The target is a bacterial DUF3024 domain-containing protein, shown here as a sequence that may be just one domain of it. The site combines several strands with loops near the chain's C-terminal end.

Target sequence: MALSEFERKRVEKVMEAFMERRRPPAHVRDRLDFVWRLEGQSVSLYEVRPLMDDASRIVENPVFKATFVRKSGRWKLYWQRADLKWHGYDPHPELASLEDVLQVVEKDEYACFFG

The binder is a nanobody, with three binding loops (CDR1 to CDR3) on a framework. Both chains are numbered sequentially, without an antibody numbering scheme.

Starting nanobody: QVQLVESGGGLVQAGGSLRLSCAASGFTLSTKAVHWYRQAPGKEREWVAAIGSSGSGTHYADSVKGRFTISRDNAKNTVYLQMNSLKPEDTAVYYCNVPDKGFGGPRGEYWGQGTQVTVSS

Computed backbone of the complex, before any changes:
């Protein structure tokens, strides 16, 4: 069920464009940055920053996960709740494209992704 | 100073109703997303409901959908959780939460002290 090479390249294009507009300036990145991963059919985004009391320890805080569903051709959107587990994002549980996922995440109507 | 204060908790019989309030001081709730969580003894804090930053959107955990209603009163700088058809499983301390994730430091967010809801059978 992994993504095809074409599908992976499309994901990479979309996520690199998002990263270009979302990453802080280079001089801030040692205090706050973002990374994304593609694992199987899931794209995830993490906020990266050092611990407040120990700058040598880097923490990755989940922002969102989106999983491509081949049967429907749609993306399931997840957020992390206070229990530190992934939960479906009820306002938009599935979206037609990764671009639509990113628009919903950036709007963040309920402060579930960035706050 | 910034503060969230929950109120309206208490003891109620199963099938009864309570309305919880989350009042803010030191900042304005009218443009903020507000969440309710609850925590029963020995369990993790469970998400219950949210009202969106635009003021009209709401969504709920499956366990409370149809029974609980979150709403906002901007004039009182207060968010409410109306809880109907209460069950013993709803027994918990209820917390309101305003997520606020700042840059360059630990995530900032606001939690109230909680209000106890006890539902007897």
């Amino acid at each position: 069920m992994a993504l095809s090479e074409f599908e992976r390249k499309r994901v990479e294009k979309v996520m690199e464009a998002f990263m270009e507009r979302r990453r802080p300036p280079a001089h801030v990145r040692d205090r706050l940055d973002f990374v994304w991963r593609l694992e199987g059919q899931s794209v995830s985004l993490y906020e990266v920053r050092p611990l407040m009391d120990d700058a040598s320890r880097i923490v990755e805080n989940p922002v969102f996960k989106a999983t491509f569903v081949r049967k429907s051709g749609r993306w399931k959107l997840y957020w992390q709740r206070a229990d530190l587990k992934w939960h479906g994002y009820d306002p938009h549980p599935e979206l037609a494209s990764l671009e639509d996922v990113l628009q919903v995440v950036e709007k963040d109507e309920y402060a579930c992704f960035f706050g | 100073q910034v503060q969230l204060v929950e109120s309206g908790g208490g003891l109620v019989q199963a099938g009864g109703s309570l309305r919880l309030s989350c009042a803010a001081s030191g900042f304005t709730l009218s443009t903020k997303a507000v969440h309710w969580y609850r925590q029963a003894p020995g369990k993790e804090r469970e998400w219950v409901a949210a009202i969106g930053s635009s003021g009209s959107g709401t969504h709920y955990a499956d366990s409370v959908k149809g029974r609980f209603t979150i709403s906002r009163d901007n004039a009182k700088n207060t968010v409410y959780l109306q809880m109907n058809s209460l069950k013993p499983e709803d027994t918990a301390v209820y917390y309101c939460n305003v997520p606020d994730k700042g840059f360059g430091g630990p995530r900032g967010e606001y939690w109230g002290q909680g209000t106890q809801v006890t539902v007897s059978s």

Every structure and outcome here is a computer prediction, and nothing has been measured in the laboratory. Each step swaps binder residues in the working design, the best one so far.

## Step 1: position 53

Is binding lost with serine 53 to arginine? This CDR2 serine hydrogen-bonds to the backbone of target Glu109.

No, predicted binding is gained, and the swap is kept. Arg53 retains a backbone bond to Glu109, forms a salt bridge with target Asp108 and reaches the backbones of Asp108 and Gly115. A long, positive side chain plausibly suits this acidic patch in the present pose.

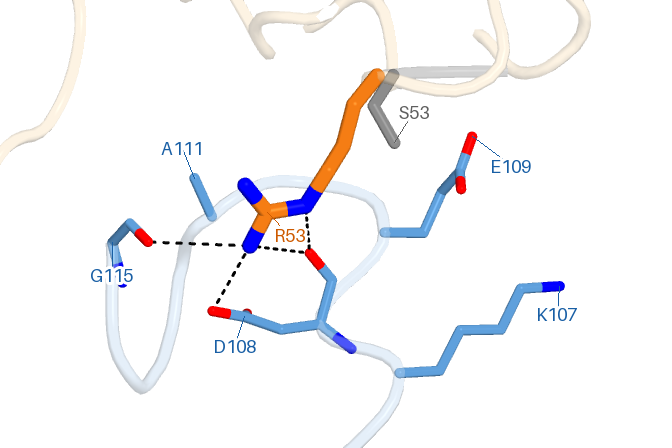
Serine 53 to arginine near target Asp108, Glu109 and Gly115, with the old side chain gray, the new one orange and target residues blue. Only one of the repeated predictions is pictured each time, with dashes for its possible hydrogen bonds; only those that persist from model to model count as bonds in the text.

## Step 2: positions 53, 100 and 107

Does combining arginine 53 to serine, aspartate 100 to isoleucine and arginine 107 to proline at least match the working design? Arg53 pairs with target Asp108. In CDR3, Asp100 has no lasting contact, and Arg107 grazes target Asn61, Pro62 and Gln80.

Yes, it is predicted to surpass it, and all three swaps carry forward. The pose shifts, and Pro107 rests against target Gln80, Arg81 and Leu84. Ser53 gives up the salt bridge, and Ile100 makes no lasting contact. In the framework, Tyr37 now hydrogen-bonds to target Arg81, and Trp47 meets Asp90 and Pro91. The new seating may explain the gain, but this step cannot credit any one swap.

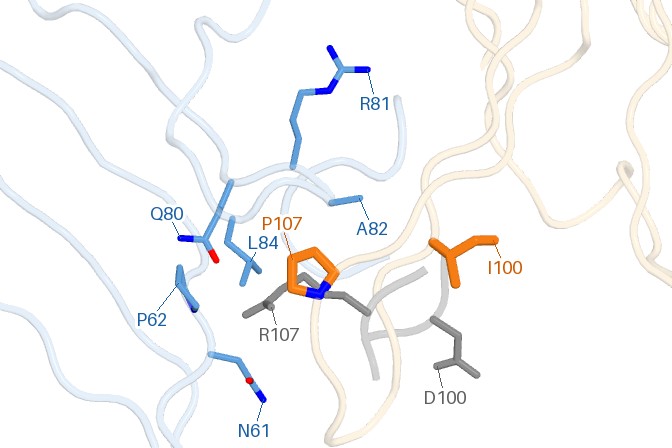
Arginine 107 to proline and aspartate 100 to isoleucine, with target Gln80, Arg81 and Leu84.

## Step 3: position 107

Proline 107 to arginine, replacing the ring against target Gln80, Arg81 and Leu84, makes a better binder: agree or disagree?

Disagree; the prediction is about equal, so proline stays. Arginine still contacts Gln80 and Arg81 and bonds to the backbones of Pro62 and Gln80, perhaps an even trade. This variant differs from the start only at position 100, which suggests that replacing Asp100 matters.

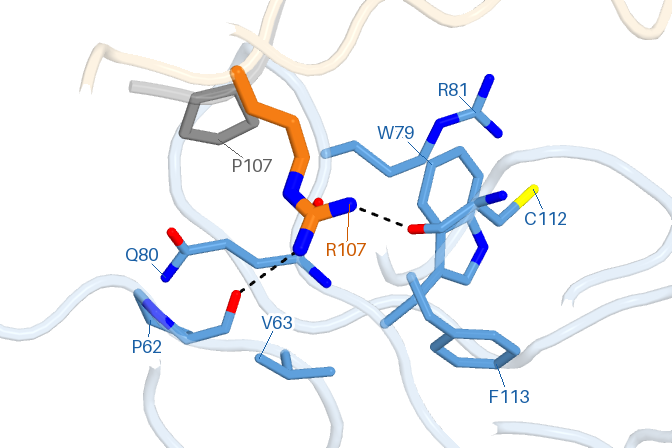
Proline 107 to arginine, with target Pro62, Gln80 and Arg81.

## Step 4: position 32

Is lysine 32 to asparagine expected to keep, gain or lose binding? This CDR1 lysine has no persistent contact with the target.

It is likely to lose binding and is dropped. Asparagine makes no persistent contact either, so the contacts do not explain the loss.

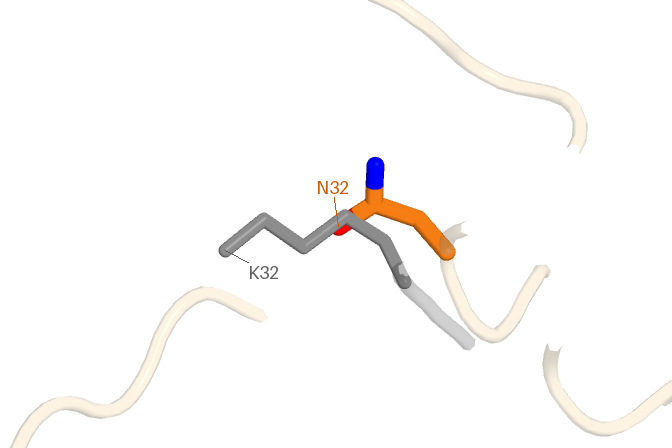
Lysine 32 to asparagine, with no target residue close enough to draw.

## Step 5: positions 57, 100 and 103

How do glycine 57 to serine, isoleucine 100 to glycine and phenylalanine 103 to isoleucine together affect the binder? Gly57's backbone bonds to target Glu109, Ile100 has no lasting contact, and Phe103 lies against target Arg49 and Met52.

The variant probably matches the working design, which stands. Ser57 bonds to target Glu109 and touches Tyr110, Gly100 stays clear of the target, and Ile103 only brushes Glu47 and Arg49. Gains and losses may cancel, but isoleucine itself seems dispensable at position 100.

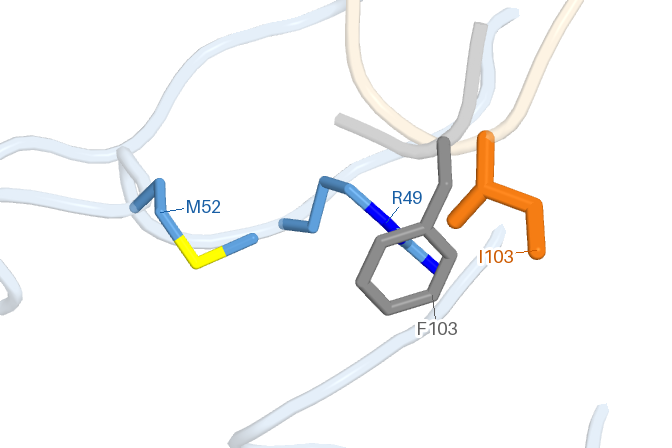
Phenylalanine 103 to isoleucine, with target Arg49 and Met52.

## Step 6: position 53

Is binding lost with serine 53 to arginine, now that the serine only skims target Glu109?

No, predicted binding is preserved, and serine stays. Arginine again forms the salt bridge with target Asp108 and bonds to the backbones of Asp108 and Gly115, but the backbone-to-backbone bond with Glu109 is absent. Its value seems to depend on the pose.

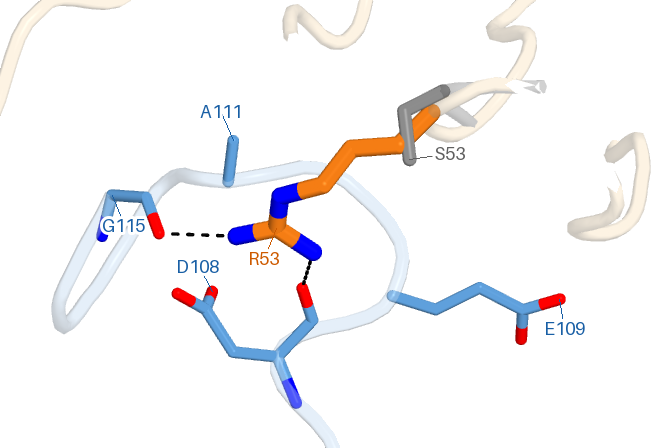
Serine 53 to arginine, with target Asp108, Glu109 and Gly115.

## Step 7: position 108

Does glycine 108 to arginine give a binder at least as good as the working design? This CDR3 glycine grazes target Ala82.

Yes, it is predicted to be better, and the swap is kept. Arginine also just grazes Ala82, while neighboring Pro107 gains a contact there and Phe103 loosens from target Arg49. Arginine's own contacts do not explain the gain; replacing a flexible glycine may steady the loop.

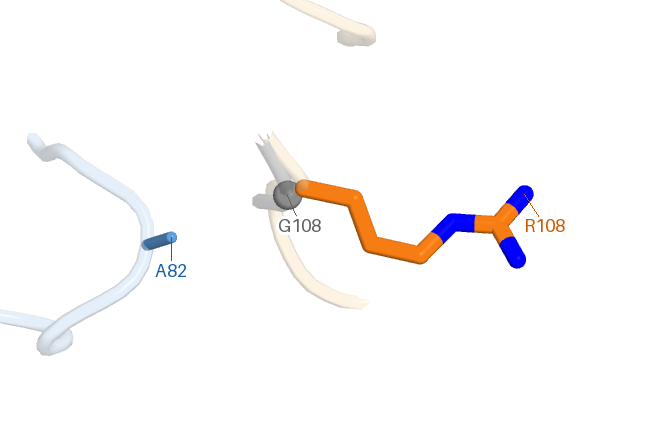
Glycine 108 to arginine, beside target Ala82.

## Step 8: position 103

Would you agree that phenylalanine 103 to tyrosine improves the binder? The ring now has only a glancing contact with target Arg49.

No; the two are predicted to be about equal, and phenylalanine stays. Tyrosine sits just as lightly against Arg49, and its hydroxyl apparently finds no partner.

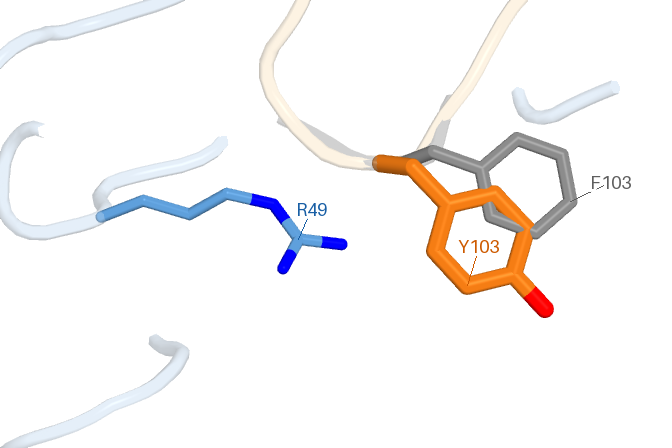
Phenylalanine 103 to tyrosine, beside target Arg49.

## Step 9: position 52

What should we expect from glycine 52 to serine, where CDR2 brushes target Glu109 and Tyr110?

Binding is likely to hold, and glycine stays. Serine presses against target Glu109, but binder Gly57 loses its backbone bond to that residue, so the effects may offset each other.

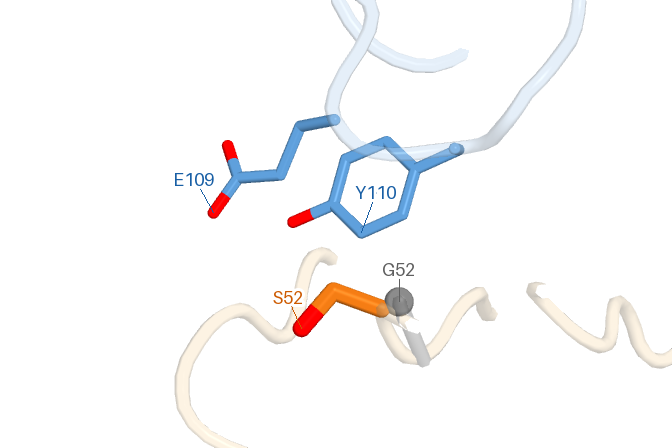
Glycine 52 to serine, with target Glu109 and Tyr110.

## Step 10: positions 56, 57 and 107

How does a variant with serine 56 to glycine, glycine 57 to serine and proline 107 to tyrosine compare? Ser56 skims target Glu109, Gly57's backbone bonds to it, and Pro107 rests against target Arg81, Ala82 and Leu84.

It probably underperforms and is set aside. Gly56 loses touch, Ser57 contacts target Glu109 and Tyr110, and Tyr107 misses Leu84. Binder His59 and Lys101 also lose hydrogen bonds, to Tyr110 and Gln80 respectively. These losses may be the cause, though no single swap can be blamed.

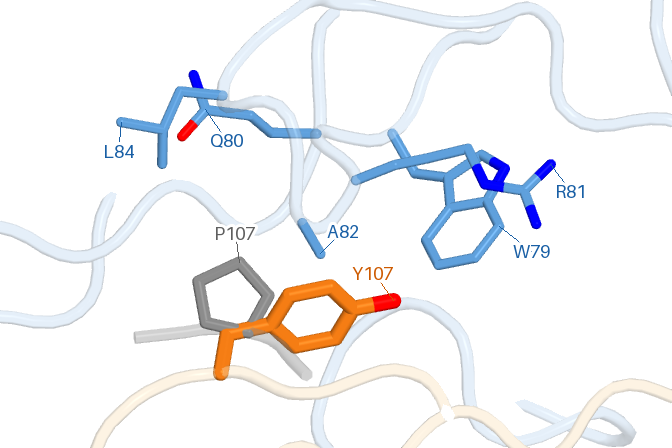
Proline 107 to tyrosine, with target Arg81, Ala82 and Leu84.

## Step 11: position 50

Is binding lost with alanine 50 to asparagine? This CDR2 alanine sits against target Tyr110.

Yes, predicted binding declines sharply, so alanine stays. Asparagine still touches Tyr110, and the contacts alone do not explain the drop. A larger, polar group may fit poorly where a methyl group meets the tyrosine.

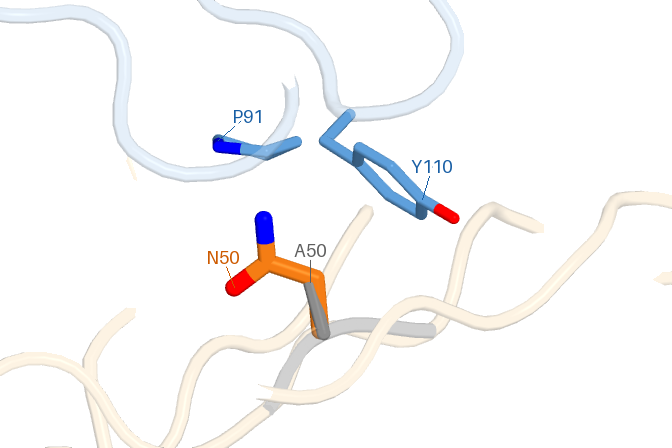
Alanine 50 to asparagine, with target Pro91 and Tyr110.

## Step 12: position 101

Does lysine 101 to leucine keep up with the working design? This CDR3 lysine hydrogen-bonds to the backbones of target Gln80 and Cys112.

No, it is predicted to fall short, and lysine stays. Leucine lies against target Phe113, Phe114 and Gly115 instead. Its side chain cannot hydrogen-bond, and the nonpolar contact apparently does not compensate.

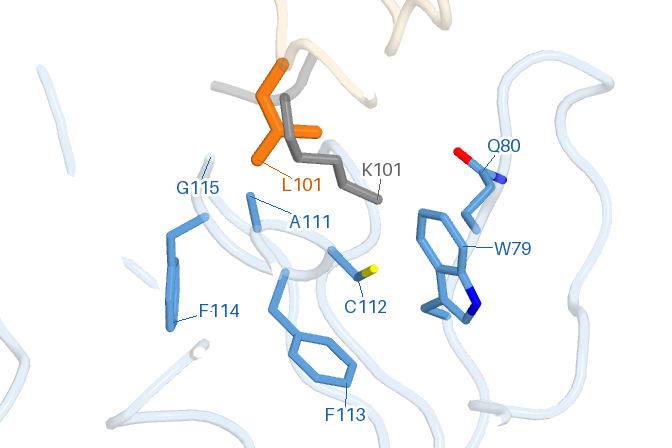
Lysine 101 to leucine, with target Gln80, Cys112, Phe113 and Phe114.

## Step 13: position 101

Lysine 101 to serine, putting a short polar residue in place of the link to target Gln80 and Cys112, improves binding: true or false?

False; predicted binding is worse, and the swap is dropped. Serine bonds to the backbone of target Phe114 instead. It is probably too short to span lysine's two partners.

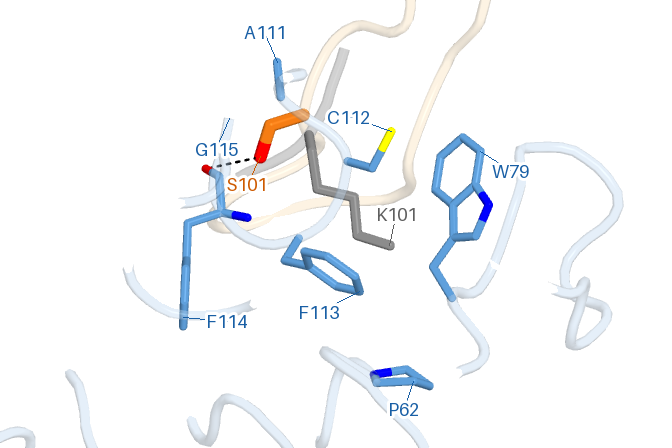
Lysine 101 to serine, with target Cys112 and Phe114.

## Step 14: positions 101, 107 and 109

Are lysine 101 to glycine, proline 107 to serine and glutamate 109 to aspartate together expected to keep, gain or lose binding? Lys101 bonds to target Gln80 and Cys112, and Pro107 contacts Arg81, Ala82 and Leu84. The binder's own Glu109 forms a salt bridge with target Arg81 and bonds to Ala82's backbone.

They are likely to lose a great deal of binding, and none is kept. The variant cannot be placed reliably on the target, so its contacts are unknown. Trimming three CDR3 contact residues at once may leave too little grip.

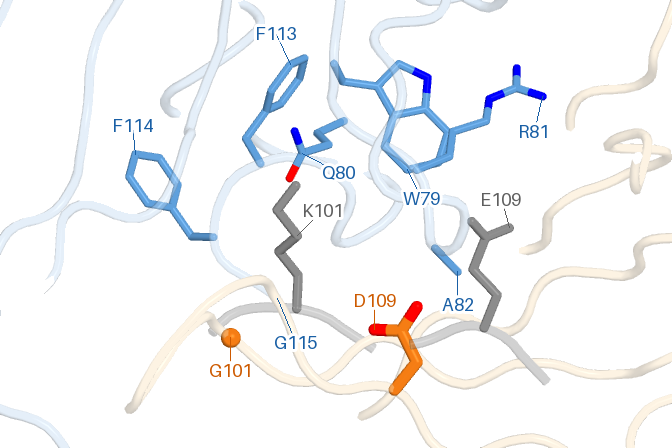
Lysine 101 to glycine and glutamate 109 to aspartate, with target Gln80, Arg81 and Ala82.

## Step 15: position 58

How does threonine 58 to serine affect the binder? The threonine's backbone hydrogen-bonds to target Tyr110.

It probably matches the working design, so threonine stays. Serine keeps the bond, which presumably has no need of threonine's extra methyl group.

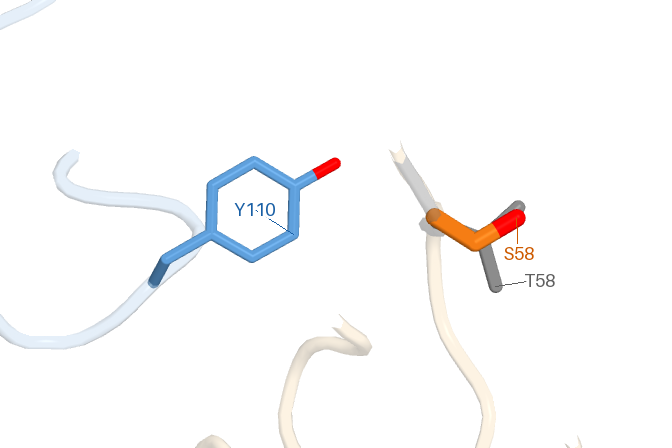
Threonine 58 to serine, beside target Tyr110.

## Step 16: position 35

Does binding suffer with histidine 35 to proline? This CDR1 histidine lies against target Tyr110 and bonds to its backbone.

Yes, predicted binding falls steeply, and histidine stays. Proline loses touch with the target, and hydrogen bonds rearrange elsewhere. Losing the hold on Tyr110 probably hurts, and proline, which lacks a backbone NH, may also distort the binder's strand.

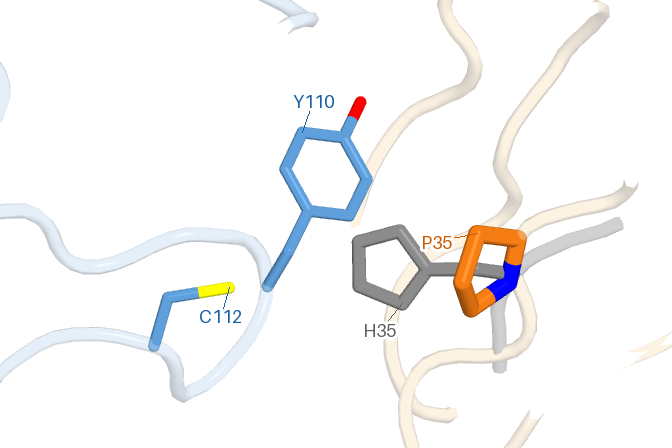
Histidine 35 to proline, with target Tyr110 and Cys112.

## Step 17: positions 57, 101 and 104

Can glycine 57 to arginine, lysine 101 to glutamate and glycine 104 to leucine together equal the working design? Gly57 bonds to target Glu109, Lys101 to Gln80 and Cys112, and Gly104 brushes Glu47, Arg49 and Asn61.

No, the variant is predicted to fall far short and is discarded. Arg57 pairs with target Glu109 but nears positive Lys107, Glu101 nears negative target Glu47, and Leu104 meets Met52. Charge repulsion and the loss of lysine's bonds are plausible causes, though the swaps cannot be separated.

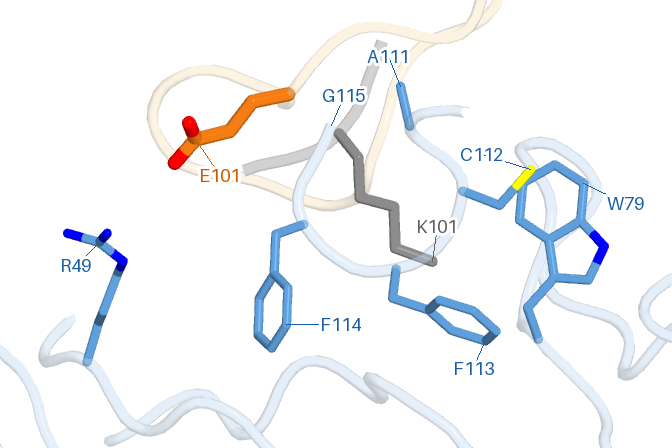
Lysine 101 to glutamate, with target Cys112, Phe114 and Gly115.

## Step 18: position 101

Would you agree that lysine 101 to methionine makes a better binder? It puts a long, uncharged side chain where lysine bonds to target Gln80 and Cys112.

No; it is predicted to bind worse, and lysine stays. Methionine settles against target Phe114 and Gly115 without those bonds. Together with leucine and serine, this suggests the position needs both reach and a positive, hydrogen-bonding tip.

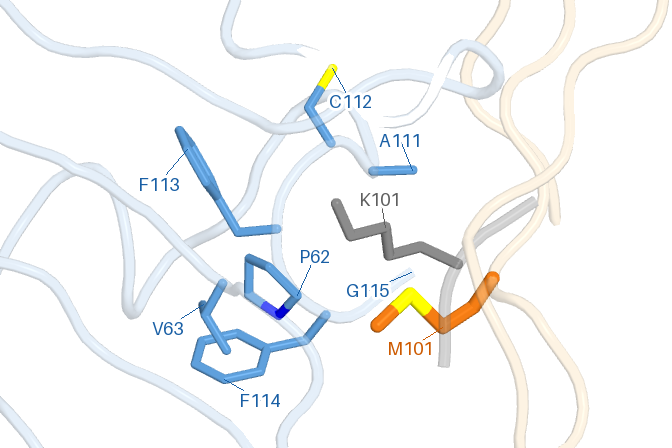
Lysine 101 to methionine, with target Cys112, Phe114 and Gly115.

## Step 19: position 105

Is glycine 105 to serine expected to change binding? This CDR3 glycine grazes target Asn61.

It is likely to keep binding as it is, and glycine stays. Serine skims target Met52 instead, so this part of the loop seems to contribute little directly.

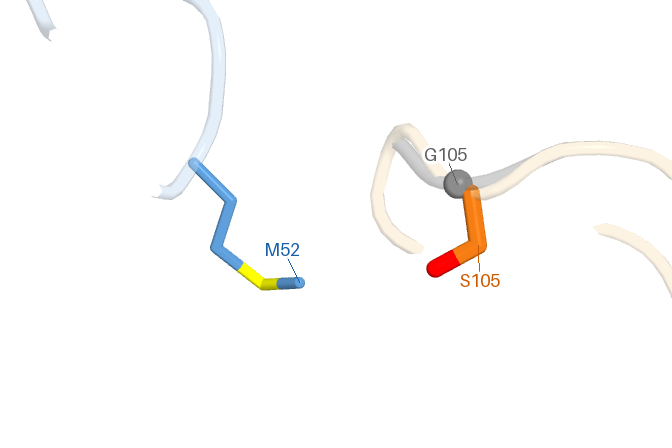
Glycine 105 to serine, beside target Met52.

## What does this target want from a binder?

The best design is the one from step 7, carrying aspartate 100 to isoleucine, arginine 107 to proline and glycine 108 to arginine. It is predicted to bind far better than the start, with a confidently modelled interface.

Final nanobody: QVQLVESGGGLVQAGGSLRLSCAASGFTLSTKAVHWYRQAPGKEREWVAAIGSSGSGTHYADSVKGRFTISRDNAKNTVYLQMNSLKPEDTAVYYCNVPIKGFGGPPREYWGQGTQVTVSS

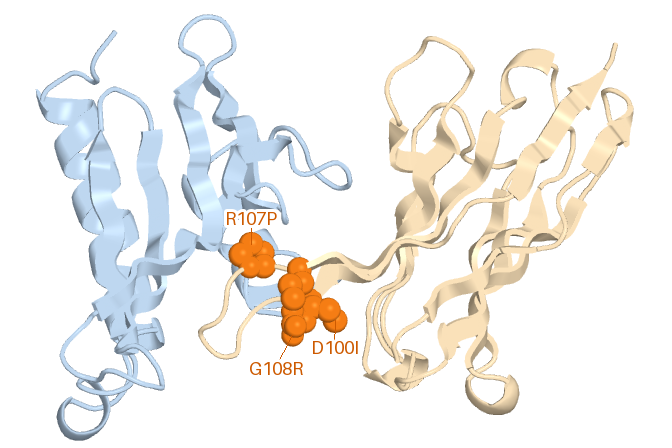
The whole final complex, with the target pale blue, the binder pale orange and the side chains that differ from the start as orange spheres.

The predictions favor surrounding target Tyr110 with binder Ala33, His35, Ala50 and His59, plus the backbone of position 58. Position 50 appears to need a small nonpolar side chain, and position 35 the packing and hydrogen bond that histidine supplies.

They also favor a long, positive lysine at 101, reaching the backbones of target Gln80 and Cys112. Target Arg81 is held by the binder's acidic Glu109 and hydrogen-bonding Tyr37, with Pro107 alongside, while Trp47 covers target Asp90 and Pro91. These last contacts are present in the model, but only position 107 is tested alone, and arginine serves about as well there.

Away from direct contacts, the predictions favor Lys32 over asparagine, Arg108 over glycine and, apparently, replacing Asp100. Positions 52, 53, 58, 103 and 105 tolerate the single swaps tried in the later pose. The changes to avoid are asparagine at 50, proline at 35, and giving up Lys101 for a short, nonpolar or acidic residue.